Client: The target is a bacterial transferase hexapeptide (six repeats) protein, possibly just one domain of it.

Target sequence: MISPPLNGACVGSVKIGRNVFINCNLLAMARGGITIEDNAMIAANVQLISNNHDPYDLCTLTCKPVLIREYAWVGAGATILPGVCIGRHAIVGAGSVVTKDVPDYAVAVGNPAKVIKMFDKEKFQED

Starting minibinder: FKIRSMVNGKPEELYLEEVKSDELDLTESDIGKEYKFTDKNGNVLILKVFDLDGEFAIKFYKQ

All structures and binding effects here come from computational prediction, not laboratory measurement.

What does L52→F do to the binder?

Consultant: It is predicted to be harmless. L52 rests against the target's M29, whereas phenylalanine finds no steady partner. That contact seems dispensable, and the starting design stays.

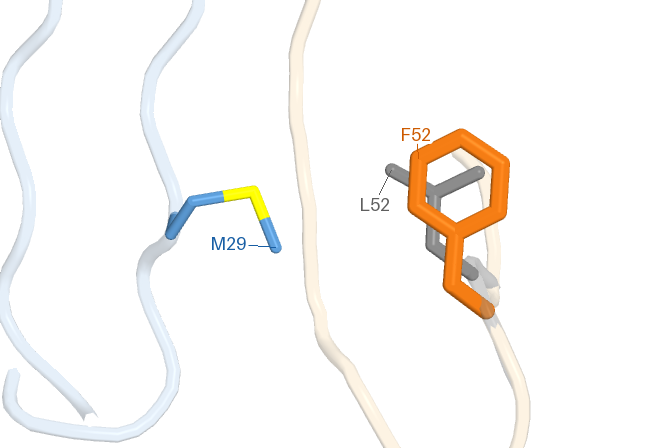
L52→F beside target M29, with the old side chain gray, the new one orange and target residues blue. These views use one predicted model apiece and draw its polar contacts as dashes; the discussion ignores those that don't recur across predictions.

Client: And R4→F + I31→V + F56→A?

Consultant: This variant is predicted to be harmful. In the binder's first strand, F4 keeps the backbone pairing but loses arginine's hydrogen bonds to target N19. In its last strand, A56 gives up the ring's packing against target G12, S13, V14, A30 and R31. Binder position 31 has no steady contact either way. Either loss could explain the result.

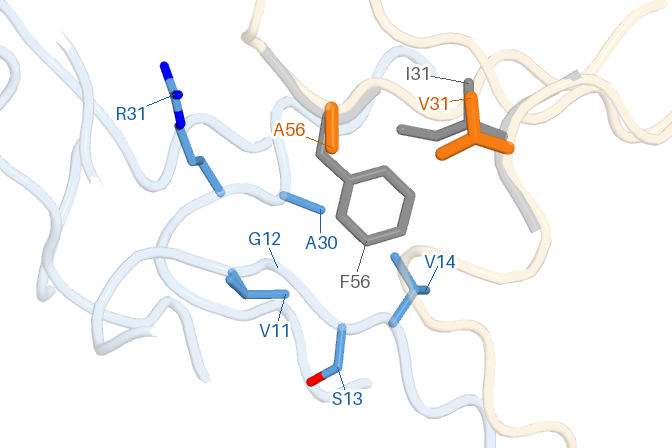
F56→A and I31→V, with target V11 through V14, A30 and R31.

Client: What about L24→V?

Consultant: It is predicted to be harmful. Both residues pair their backbone with target I16, but only leucine also packs against it. Valine is probably too short to reach, and a new salt bridge from binder D25 to target K15 does not compensate.

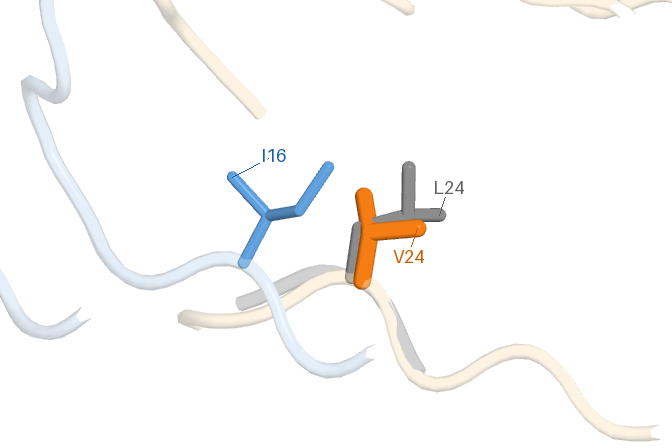
L24→V next to target I16.

Client: How does F56→M + K59→Y fare?

Consultant: The pair is predicted to be helpful and becomes the best design so far. M56 retains packing against target G12, S13 and A30, though not V14 or R31. Where K59 only grazed target L26, tyrosine lies across the target's N25, L26 and L27 and hydrogen bonds to N25. A ring with a polar tip plausibly suits that mixed surface, but neither edit is tested alone.

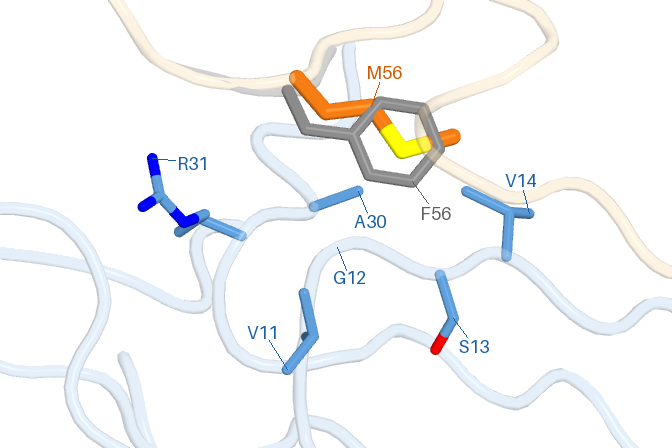
F56→M, with target V11 through V14, A30 and R31.

Client: What happens with I3→L?

Consultant: This edit is predicted to be helpful, so it joins the best design so far. Both side chains merely brush target V20 and I22. A salt bridge appears between binder D25 and target K15, but the local contacts do not explain the gain.

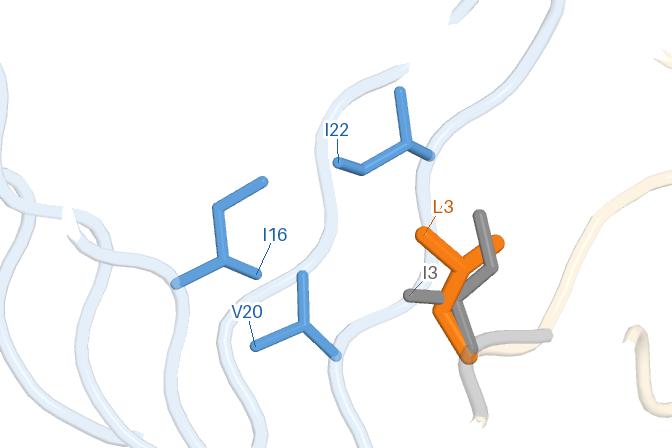
I3→L near target I16, V20 and I22.

Client: And E23→H + L26→F + E28→G?

Consultant: Together they are predicted to be harmful. H23 loses the salt bridge to target R18. G28 loses the one to target R31, along with packing and a hydrogen bond at target G12. F26 preserves leucine's contacts with target V14, so the two lost loop glutamates are likelier causes, though none is isolated.

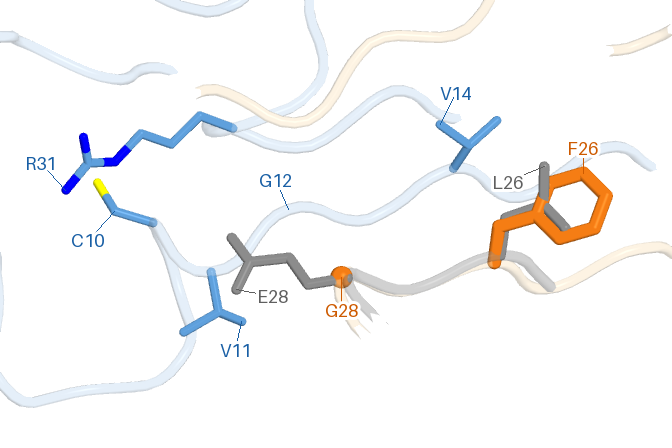
L26→F and E28→G, with target C10, V11, G12, V14 and R31.

Client: What comes of S5→T + E17→K?

Consultant: The variant is predicted to be harmful. T5 keeps serine's hydrogen bond to the backbone of target I22, and binder position 17 makes no steady contact before or after. Binder M6 slips off target N23, but the contacts offer little further explanation.

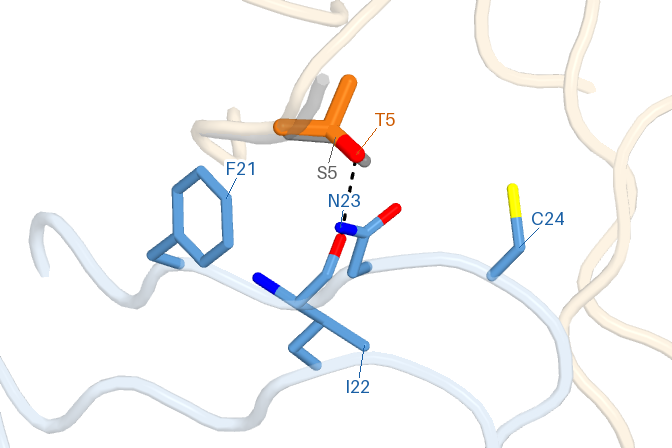
S5→T beside target F21, I22, N23 and C24.

Client: How about L52→Y?

Consultant: It is predicted to be harmless and is not kept. Tyrosine leans on target M29 as leucine does. Since phenylalanine is tolerated too, this position seems to accept various large side chains.

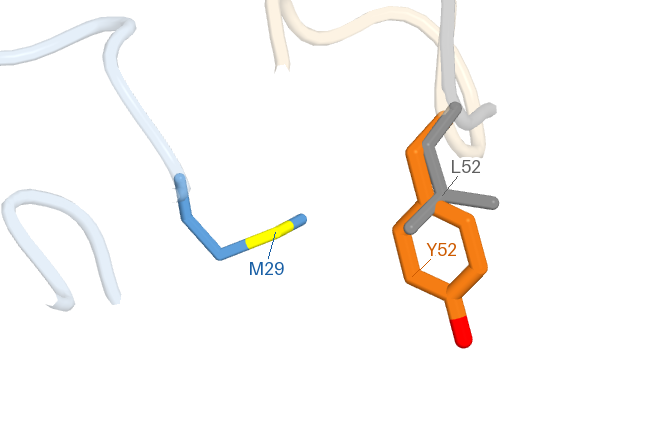
L52→Y next to target M29.

Client: And E23→R + L52→Y + I58→V?

Consultant: The combination is predicted to be harmless, leaving the best design so far unchanged. E23 bridges to target R18 while sitting near the like-charged target D38. Arginine reverses this, bridging to D38 while facing R18, so the trade may be even. Y52 still touches target M29. V58 stops packing against target A28 but keeps its backbone bond there and its contact with target V14.

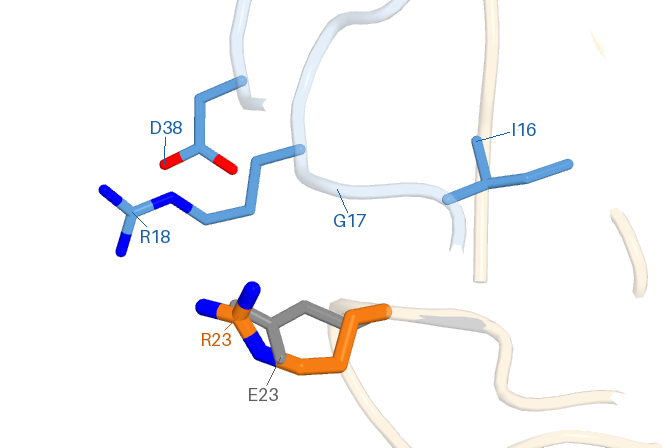
E23→R among target I16, G17, R18 and D38.

Client: What does D25→I do?

Consultant: It is predicted to be harmless and is not adopted. The salt bridge to target K15 goes, as does the one between binder E23 and target R18. These charge pairs appear to contribute little, perhaps because water competes for them.

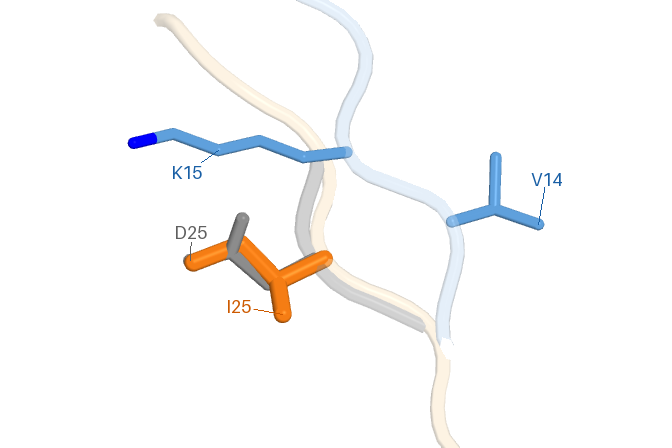
D25→I beside target V14 and K15.

Client: What about L3→K + E23→R + Y59→F?

Consultant: This variant is predicted to be very harmful, and the binder can no longer be placed reliably. R23 is tolerated in the earlier combination, which directs suspicion elsewhere. K3 would put a charge near the target's hydrophobic V20 and I22, and F59 lacks the hydroxyl for bonding to target N25. Both explanations are inferences.

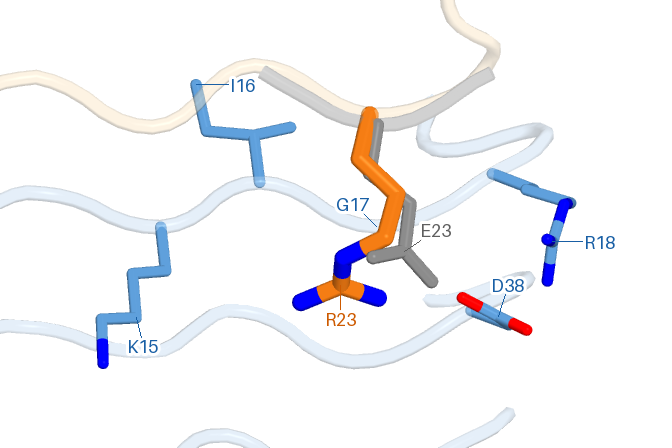
E23→R, with target K15 through R18 and D38.

Client: And L26→H?

Consultant: That single edit is predicted to be very harmful, with no trustworthy binding arrangement remaining. Binder L26 pairs its backbone with target V14 and packs against it. The more polar histidine probably suits this greasy spot poorly. Ring shape alone seems less to blame, since phenylalanine keeps both contacts.

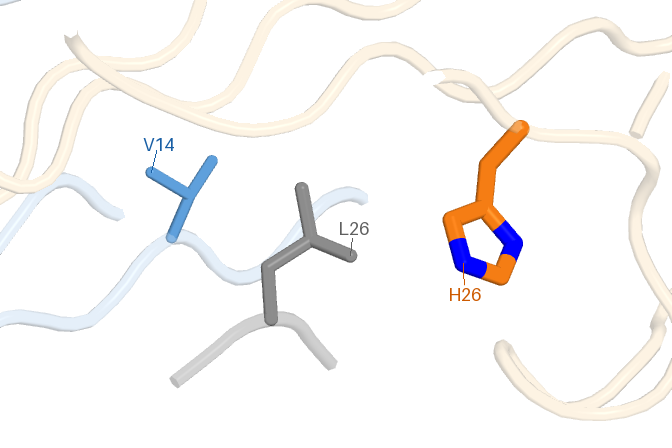
L26→H near target V14, with the variant overlaid on the earlier design's pose.

Client: How does S5→V + E55→Q + Y59→S turn out?

Consultant: It is predicted to be very harmful. V5 has no hydroxyl and loses the hydrogen bond to the backbone of target I22. Q55 holds on to target M29 and N51 but leaves L61. S59 surrenders tyrosine's hydrogen bond and broad packing, only skimming target L26. That looks like the largest loss, though the edits cannot be separated.

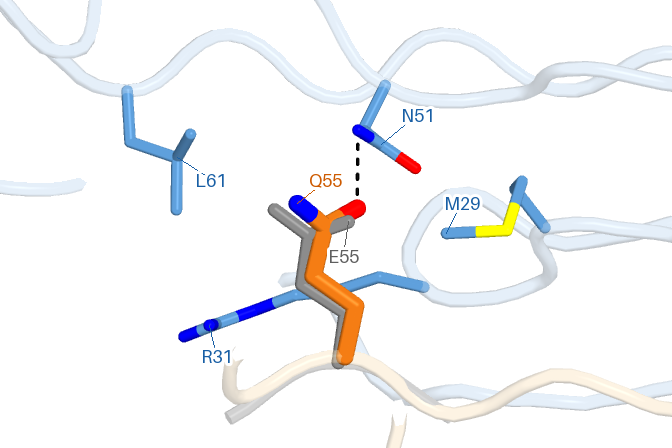
E55→Q, with target M29, R31, N51 and L61.

Client: What about L3→I + L47→M + F60→I?

Consultant: The set is predicted to be harmful. I3 packs against target I22, while M47 loses a faint touch on target I16. I60 keeps its backbone bonds and its contact with target I22, exchanging target N23 for L26. Undoing the favorable edit at binder position 3 may account for some of the decline.

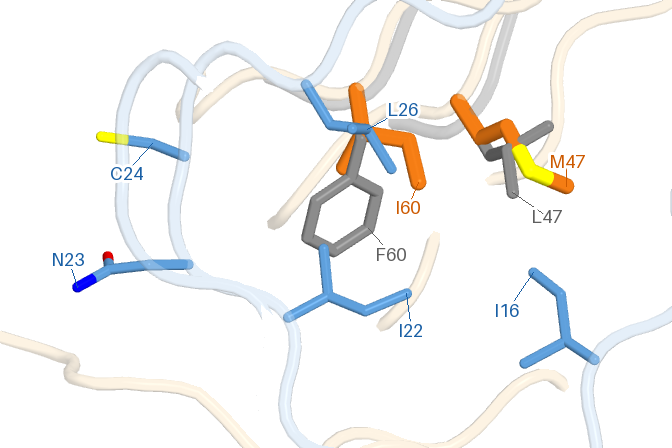
F60→I and L47→M, with target I16, I22, N23, C24 and L26.

Client: And E55→K + M56→H?

Consultant: These are predicted to be very harmful. K55 loses the hydrogen bond to target N51 and the contact with target L61. H56 leaves target G12 and S13, packing against A30 and R31 instead. Binder L26 and E28 also lose contacts with target V14 and G12, suggesting this whole side of the interface loosens.

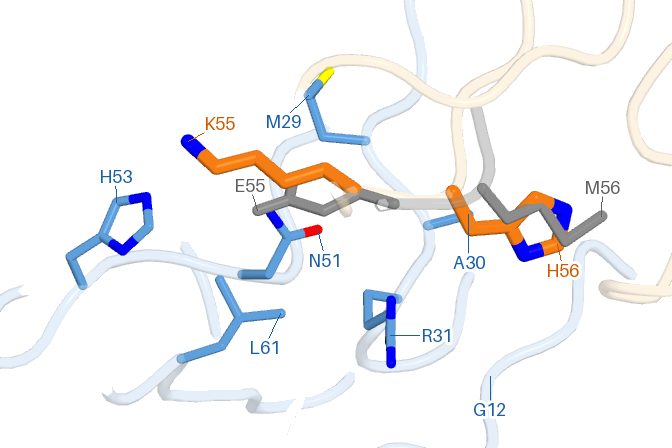
M56→H and E55→K, with target G12, M29, A30, R31, N51, H53 and L61.

Client: What is the effect of G54→Q + I58→S?

Consultant: The pair is predicted to be very harmful. Q54 loses glycine's backbone hydrogen bond to target R31. S58 loses both the packing against target V14 and A28 and the backbone pairing with A28. Serine may be too small and polar to anchor the strand, or the loop may need glycine's flexibility.

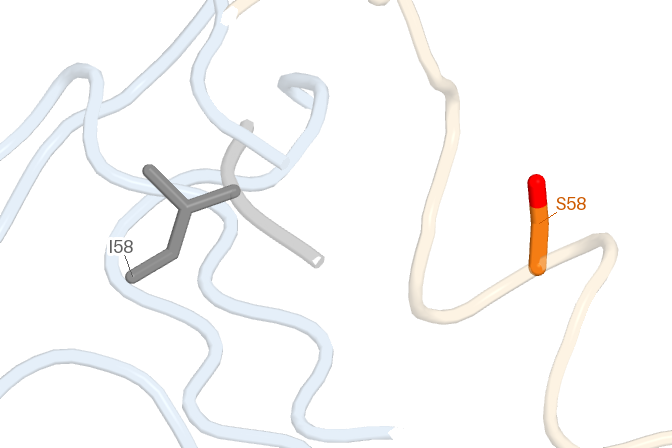
I58→S, with the old binder overlaid on the new pose and no target residue near enough to draw.

Client: How about M6→Q + L26→N?

Consultant: This variant is predicted to be very harmful, and its position on the target becomes uncertain. Polar amides replace the methionine lying against target F21 and N23 and the leucine against target V14. The result echoes histidine at binder position 26, though Q6 may contribute.

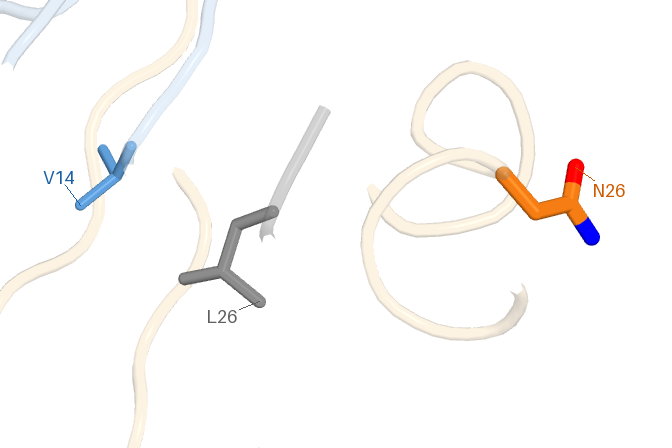
L26→N near target V14, with the variant overlaid on the earlier design's pose.

Client: And F1→M + P11→I + E12→V?

Consultant: The trio is predicted to be helpful and is carried forward. M1 packs against target I16 as phenylalanine does, I11 just reaches target F21, and V12 has no steady contact. Elsewhere, binder K2 gains a hydrogen bond to target N19, binder S5 gains one to the backbone of target N23, and binder F50 meets target L27, while a few packing contacts lapse. Isoleucine and valine favor strands, so the binder's second strand may be steadier, but no edit can be credited individually.

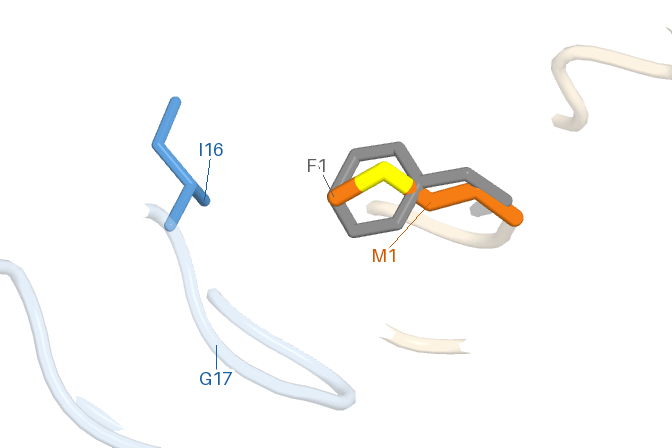
F1→M beside target I16 and G17.

Client: Which design is best overall?

Consultant: The one carrying F1→M + I3→L + P11→I + E12→V + F56→M + K59→Y. It is predicted to bind far better than the start, with a confidently modelled interface.

Its sequence: MKLRSMVNGKIVELYLEEVKSDELDLTESDIGKEYKFTDKNGNVLILKVFDLDGEMAIYFYKQ

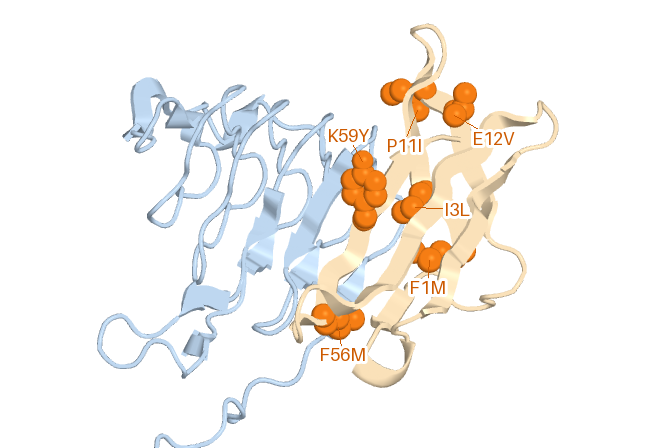
The final complex, with the target pale blue, the binder pale orange and side chains that differ from the start as orange spheres.

Client: What does this target want from a binder?

Consultant: The predictions favor backbone pairing along three stretches: binder R4 with target V20 and I22, binder L24 and L26 with target I16 and V14, and binder M56, I58 and F60 with target A30, A28, L26 and N25.

Hydrophobic side chains support that pairing. The clearest single-edit evidence favors leucine at binder positions 3, 24 and 26. Combined edits suggest methionine at 56, isoleucine or valine at 58, and tyrosine at 59 across target N25 to L27. They also argue for keeping the hydrogen bonds of binder R4, S5, E28, G54 and E55. Binder positions 23, 25 and 52 appear more forgiving.

The predictions discourage shortening binder L24, stripping the bulk from 56 or 59, and above all placing polar side chains against target V14.